# Side-chain swaps in a nanobody against a flavin reductase like protein

The target was a flavin reductase like domain-containing protein.

Target sequence: MTAARMPTGVDAASFRRAVGQFASGVTVVTTRNAAGHPLGMTVSAFCSVSLQPPLVLVCIDHRADTNAGMRARGLFGVSVLRVDQEEISRRFASPGRRKFHALALAEGAHGMPLVPGALAQLECRVRSFHEEGDHTVWVGEVISLAASPGLPLVHHAGAYRRLEPRDAG

Starting nanobody, numbered sequentially along the chain: QVQLQESGGGLVQAGGSLRLSCAASGSLTDQNPMGWYRQAPGKEREFVAAINRDGNTDYRDSVKGRFTISRDNAKNTVYLQMNSLKPEDTAVYYCAASDWKGRRLDEYWGQGTQVTVSS

Computed backbone of the complex, before any changes:
Amino acid sequence: MTAARMPTGVDAASFRRAVGQFASGVTVVTTRNAAGHPLGMTVSAFCSVSLQPPLVLVCIDHRADTNAGMRARGLFGVSVLRVDQEEISRRFASPGRRKFHALALAEGAHGMPLVPGALAQLECRVRSFHEEGDHTVWVGEVISLAASPGLPLVHHAGAYRRLEPRDAG
Amino acid sequence: QVQLQESGGGLVQAGGSLRLSCAASGSLTDQNPMGWYRQAPGKEREFVAAINRDGNTDYRDSVKGRFTISRDNAKNTVYLQMNSLKPEDTAVYYCAASDWKGRRLDEYWGQGTQVTVSS
Repeated sequence: MTAARMPTGVDAASFRRAVGQFASGVTVVTTRNAAGHPLGMTVSAFCSVSLQPPLVLVCIDHRADTNAGMRARGLFGVSVLRVDQEEISRRFASPGRRKFHALALAEGAHGMPLVPGALAQLECRVRSFHEEGDHTVWVGEVISLAASPGLPLVHHAGAYRRLEPRDAG
Repeated sequence: QVQLQESGGGLVQAGGSLRLSCAASGSLTDQNPMGWYRQAPGKEREFVAAINRDGNTDYRDSVKGRFTISRDNAKNTVYLQMNSLKPEDTAVYYCAASDWKGRRLDEYWGQGTQVTVSS
């Protein structure tokens, strides 16, 4: 006999409200399926993990096709979005493969699709994965990277934001 | 335990052809994805071609139509047929394979074979 969950559990709305106070950048995580077709989705759950070796993680909803691509290819791309790339973020937050229609993506050295003009572009080799609740944590070793100057697209409290430039002095 | 051994590299004139082979030993089988990468002097290693367990293939855009990856499951060997070679194809070519050990993805590399394309 399984006991019902008591009210001491955190509900989803309260969780989102609290966690959303942690301002983040926005990424598009990409890979390819076994047939070579591009896959990708907007991900805010990105974190650097280690310097030596250079590791990052991304958290992918279990329902996303991107998980299968990660398993099949063992590689993924991460594009850190620029402040003026909100349209790209909204596009890759949508389900389905129409997100790639009429969209020019760059090809990385390791074959991963990358968002042109992003602040940073990473290609990662999957190291491990860990299923946790309704998401899978993918740990990857960064094997190629590029970065450019500019201001990031920011997400905070359920809304896109922009950083205000600051003077050095 | 796992070993990948490339062969078939060499010197060839532009427009010529070469066929690279990669023999896999140890626990690798036709159920493991395999592929080819290359590295020219002073450049980062780059993807060339891959073949998965289902026989599906993928290619870097710059080699599509010129290179063909294939697998002989009986010999546990992967081939890269390179046609219409260009000086830009000059590089050390590496065979690579992936194998899932539970939740960890292990990656294996050969020692490489030199391909030199003269004009």

Every gain, loss or tie below, like every structure, was computed rather than measured.

## 1. Gly102Thr

Swapping Gly102 in the nanobody's CDR3 for threonine made the first candidate far less likely to bind, by the model. The glycine had only grazed target Phe129, yet without it no reliable pose emerged. So slight a contact did not explain the loss; the loop may have needed glycine's small size or backbone freedom. The starting sequence remained the working design.

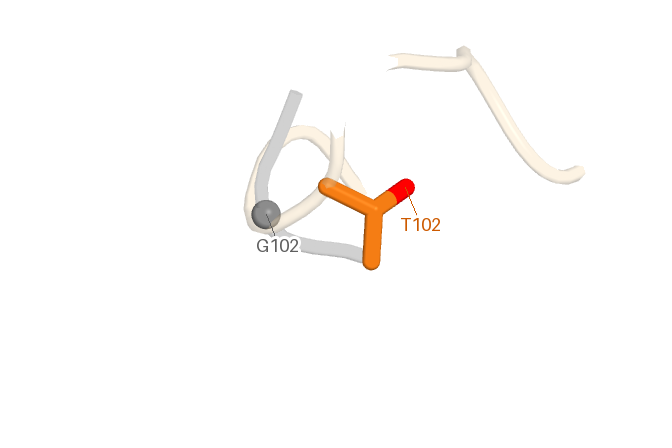
Gly102Thr, with no target residue near enough to draw; close-ups show the old side chain in gray, the new in orange and target residues in blue. Only one of the repeated predictions is pictured each time, with dashes for its possible hydrogen bonds; the description keeps to bonds found in a majority of the models.

## 2. Arg103Asn

The CDR3 swap Arg103Asn raised the modelled likelihood of binding. Arginine had rested against target Phe129, pairing with it backbone to backbone. Asparagine preserved this and added hydrogen bonds to the Phe129 backbone and target His130, while binder Asn52 settled against target Ala34. A short amide apparently suited the polar groups along this strand better than a long, charged side chain. This candidate became the working design.

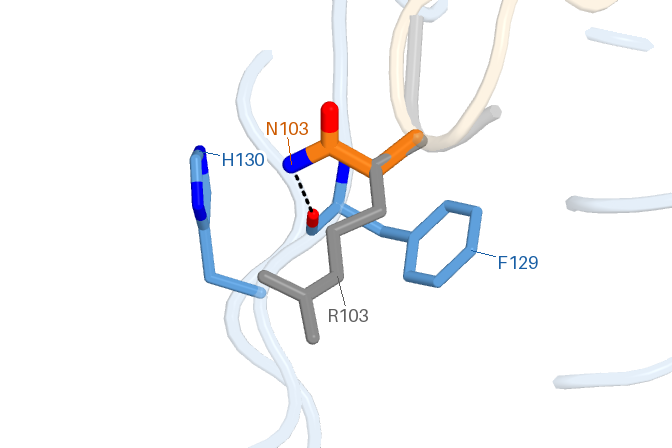
Arg103Asn beside target Phe129 and His130.

## 3. Trp100Phe

With Trp100Phe in CDR3, predicted binding became far less likely. Tryptophan had lain against target Arg71, Val126, Phe129 and Trp138 and hydrogen-bonded to the Arg71 backbone. The phenylalanine candidate could not be placed with confidence, plausibly because its ring covered less surface and offered no hydrogen-bond donor. Tryptophan stayed.

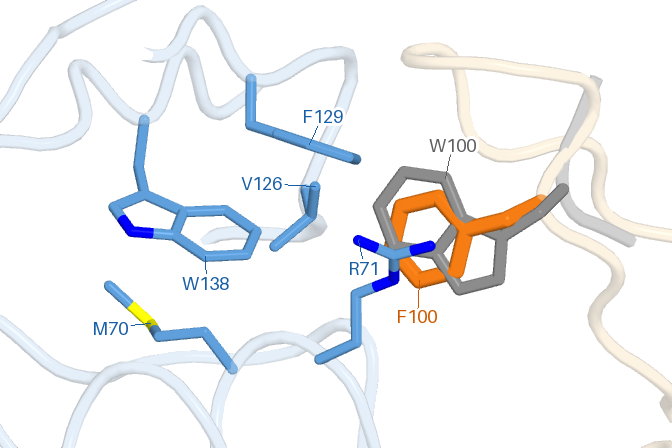
Trp100Phe among target Met70, Arg71, Val126, Phe129 and Trp138.

## 4. Leu105Val

The model judged Leu105Val, also in CDR3, far less likely to bind. Leucine had fitted against target Gly74 and Val126 while its backbone paired with target Arg127. Valine gave no dependable pose and was dropped. Although hydrophobic too, it branches closer to the backbone and may have lacked the reach.

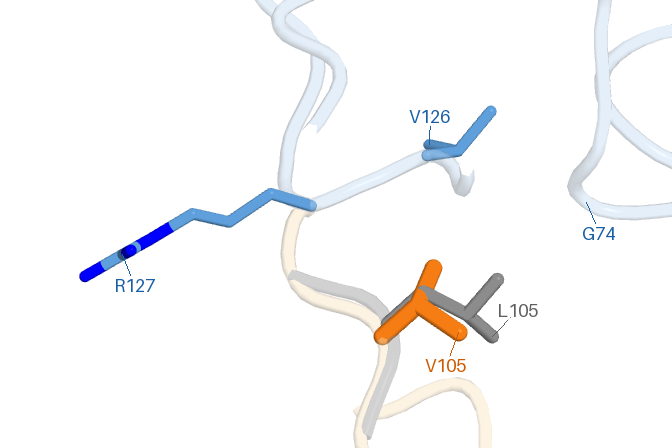
Leu105Val with target Gly74, Val126 and Arg127.

## 5. Asn52Asp

In CDR2, Asn52Asp left the predicted chance of binding about the same. Asparagine had touched target Ala34 and hydrogen-bonded to its backbone. Aspartate only brushed that residue, and binder Asn56 lost contact with target Ala35. These contacts with the target loop therefore seemed to contribute little. The swap was not adopted.

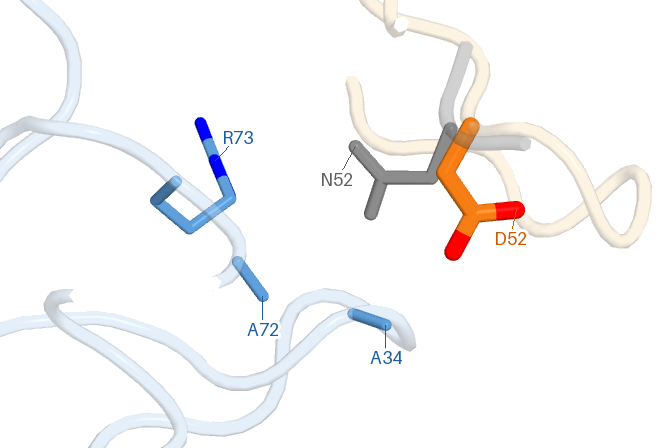
Asn52Asp near target Ala34, Ala72 and Arg73.

## 6. Asn103Tyr

The candidate carrying Asn103Tyr was far less likely to bind, by the model. Asparagine's hydrogen bonds to target Phe129 and His130 gave way to a complex with no trustworthy arrangement. Since the long but flexible arginine had been accommodated here, the rigid bulk of the ring was a plausible cause. The working design kept Asn103.

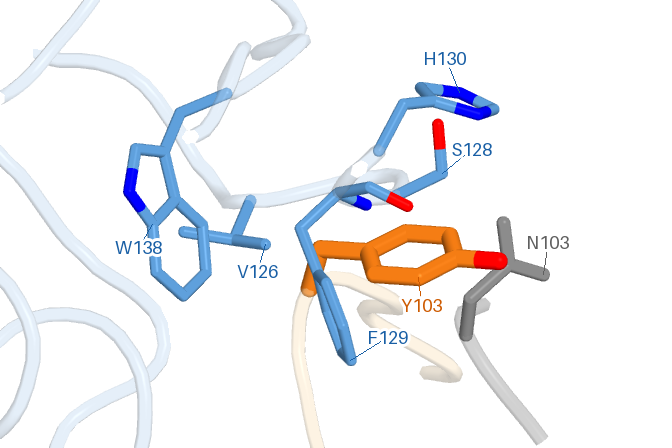
Asn103Tyr laid onto the earlier pose, with target Val126, Ser128, Phe129, His130 and Trp138.

## 7. Leu105Asn

Leu105Asn sharply lowered the computed likelihood of binding. Where leucine had covered target Gly74 and Val126, asparagine yielded no convincing pose. The two side chains are similar in size, which suggested that a polar amide was a poor match for this nonpolar patch. Leucine was retained.

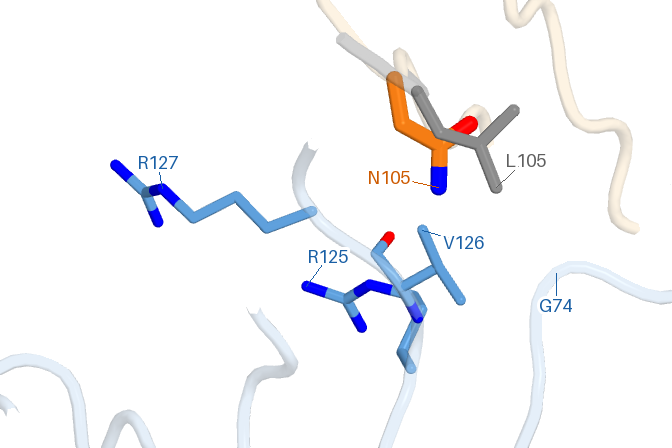
Leu105Asn laid onto the earlier pose, with target Gly74, Arg125, Val126 and Arg127.

## 8. Leu105His

By the model, Leu105His made the nanobody less likely to bind. It adopted a different pose: instead of leucine's contacts with target Gly74, Val126 and Arg127, histidine met target Met41 and Ala93 and hydrogen-bonded to the backbone of target Thr42. The polar ring probably fitted the original site poorly, and the new contacts did not compensate. The swap was set aside.

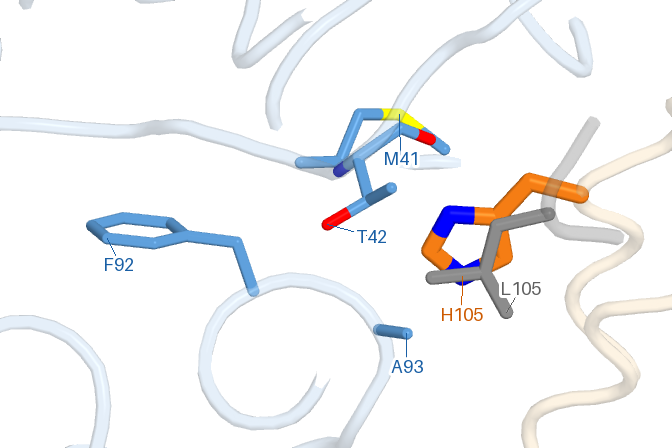
Leu105His with the old binder laid onto the new pose, near target Met41, Thr42, Phe92 and Ala93.

## 9. Arg104Tyr

After the CDR3 swap Arg104Tyr, binding was predicted to be far less likely. Arginine had only skimmed target Arg127 and Ser128, but the tyrosine candidate found no well-defined placement. The contacts did not account for this, though a change in loop shape was possible. Arg104 stayed.

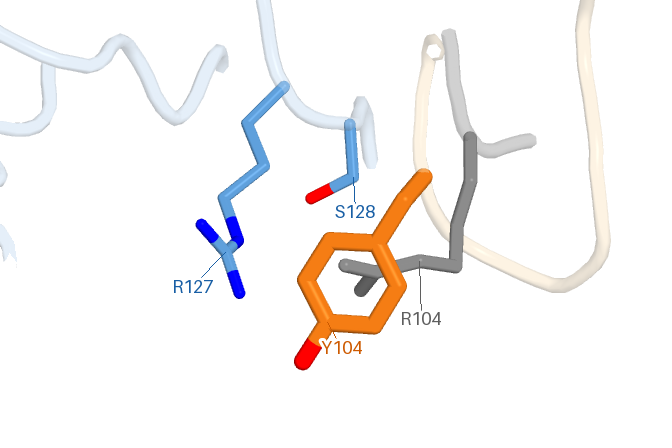
Arg104Tyr laid onto the earlier pose, beside target Arg127 and Ser128.

## 10. Glu107Asp

Shortening an acidic side chain in the binder's CDR3 through Glu107Asp reduced the modelled chance of binding. Aspartate kept glutamate's packing and salt bridge with target Arg125. Elsewhere, however, binder Trp100 lost touch with target Val126 and Trp138, and binder Asn52 no longer packed against target Ala34. Holding the salt bridge with a shorter side chain may have pulled the loop out of place. Glutamate was kept.

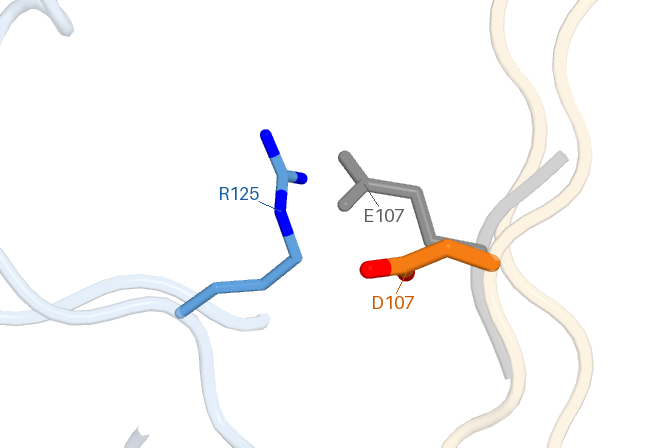
The binder's Glu107Asp opposite target Arg125.

## 11. Asp58Asn

The model rated Asp58Asn, in CDR2, about as likely to bind as the working design. Aspartate had lain against target Gly36 and Arg73, forming a salt bridge with the latter. Asparagine instead hydrogen-bonded to the Gly36 backbone. One polar interaction seemed to stand in for another, and the working design went unchanged.

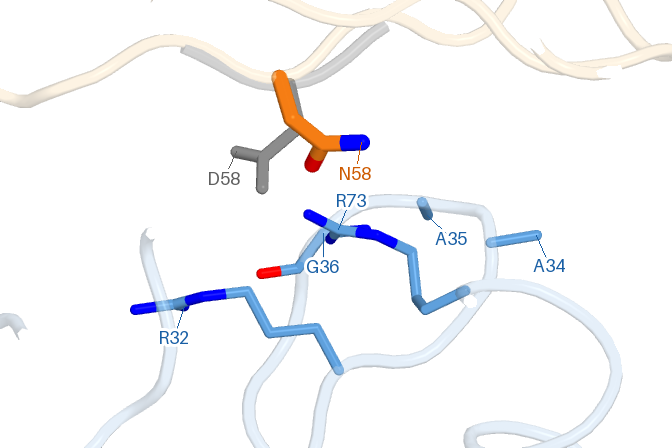
Asp58Asn with target Arg32, Ala34, Ala35, Gly36 and Arg73.

## 12. Ser98Leu

Ser98Leu in CDR3 gave a candidate more likely to bind, by the model. Serine had made no lasting contact with the target, whereas leucine reached target Arg125, the salt-bridge partner of binder Glu107. Arginine's hydrocarbon stem offers a surface for nonpolar side chains, which may explain the gain. Leu98 joined Asn103 in the working design.

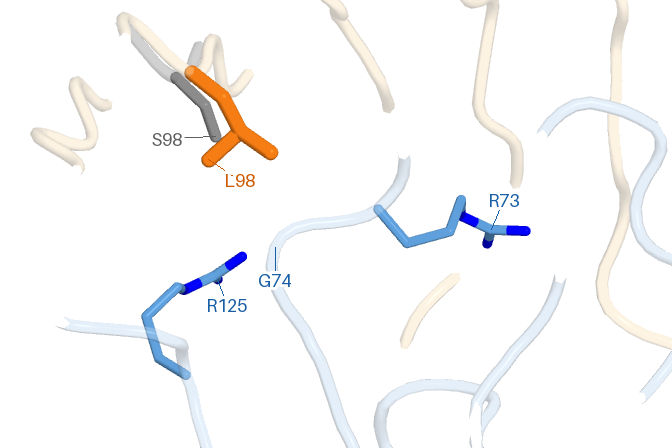
Ser98Leu near target Arg73, Gly74 and Arg125.

## 13. Asn52Ser

With the CDR2 swap Asn52Ser, the predicted likelihood of binding rose. Serine gave up asparagine's hydrogen bond and packing with target Ala34, leaving only a glancing touch, and binder Tyr37 lost contact with target His110. The contacts thus did not explain the improvement, although they agreed with Asn52Asp in suggesting that the hydrogen bond was dispensable. Ser52 was carried forward.

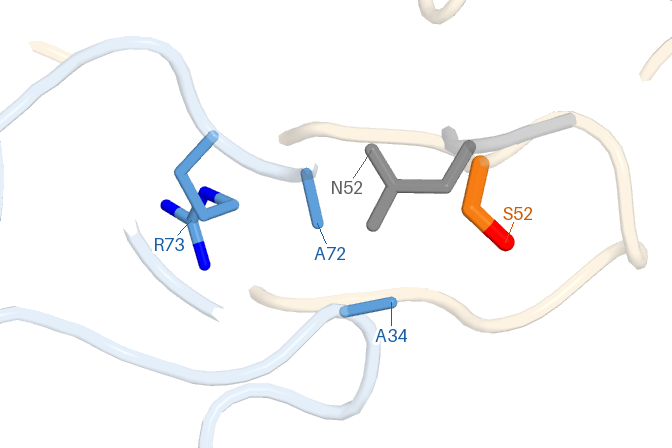
Asn52Ser near target Ala34, Ala72 and Arg73.

## 14. Trp100Tyr

Trp100Tyr left the nanobody less likely to bind in the prediction. Tyrosine preserved the hydrogen bond to the backbone of target Arg71 and the packing against Arg71 and Phe129, but lost target Val126 and Trp138. Its hydroxyl may have secured a pose where phenylalanine could not, while its single ring spanned too little of the site. Tryptophan remained.

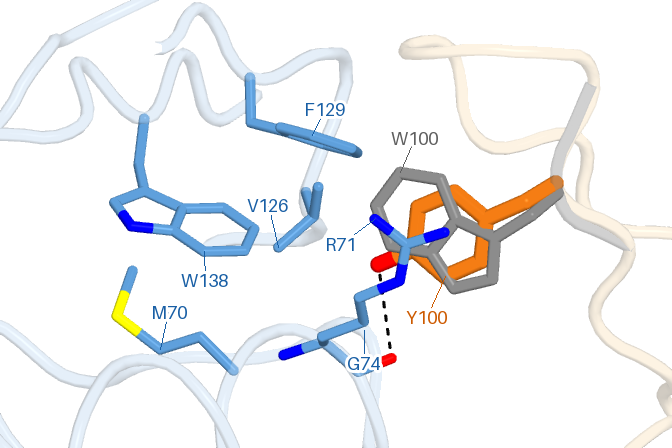
Trp100Tyr among target Met70, Arg71, Gly74, Val126, Phe129 and Trp138.

## 15. Glu107Pro

The binder swap Glu107Pro made binding far less likely, by the model. Proline lost the salt bridge to target Arg125 and found no steady partner. The pose shifted, separating framework Glu44 from target Ala109 and Ser144, and framework Glu46 from Ala109. Binder Leu98 gained packing against target Arg125, but binder Arg53 came up against the like-charged target Arg73. Both the missing charge and proline's constrained backbone could have contributed. The swap was rejected.

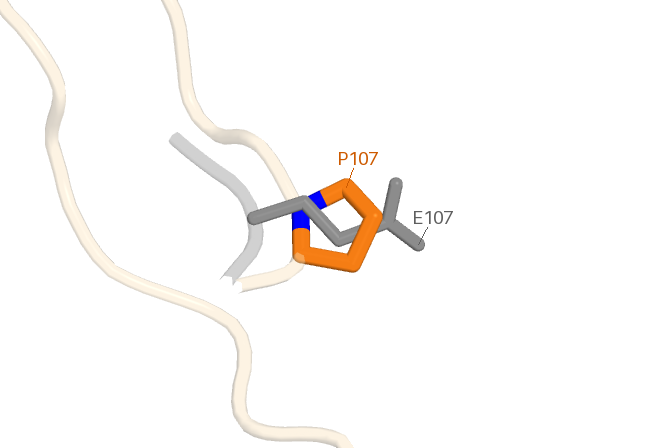
The binder's Glu107Pro, with the old binder laid onto the new pose and no target residue near enough to draw.

## What the predictions favored

The best design combined Asn52Ser, Ser98Leu and Arg103Asn and was, by the model, far more likely to bind than the start.

Final sequence: QVQLQESGGGLVQAGGSLRLSCAASGSLTDQNPMGWYRQAPGKEREFVAAISRDGNTDYRDSVKGRFTISRDNAKNTVYLQMNSLKPEDTAVYYCAALDWKGNRLDEYWGQGTQVTVSS

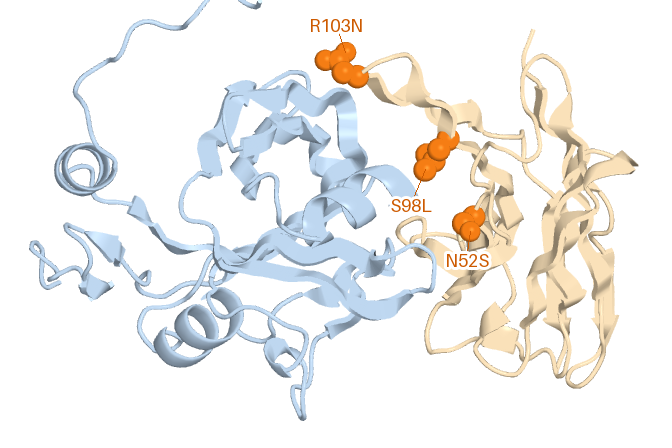
The whole final complex, with the target in pale blue, the binder in pale orange and the side chains that differ from the start as orange spheres.

The predictions favored a CDR3 that paired its backbone with the target strand at Arg127 and Phe129 and set well-matched side chains around it. On the binder, that meant a broad, hydrogen-bonding tryptophan at 100, a compact amide at 103, leucine's nonpolar reach at 105 and a full-length glutamate at 107 facing target Arg125. Leucine was preferred to serine at 98, although its contact with Arg125 was not a steady feature of the final complex.

CDR2 was more tolerant: serine was favored at 52, and either aspartate or asparagine served at 58. Framework Glu44, Glu46, Phe47, Arg60 and Asp61 engaged the target stretch from Glu107 to Gly111, but their preferences went untested.

The changes to avoid, by these predictions, were smaller rings at binder position 100, shorter or polar residues at 105, tyrosine at 103 and aspartate or proline at 107. Threonine at 102 and tyrosine at 104 were also strongly disfavored, even though the residues they replaced had scarcely met the target.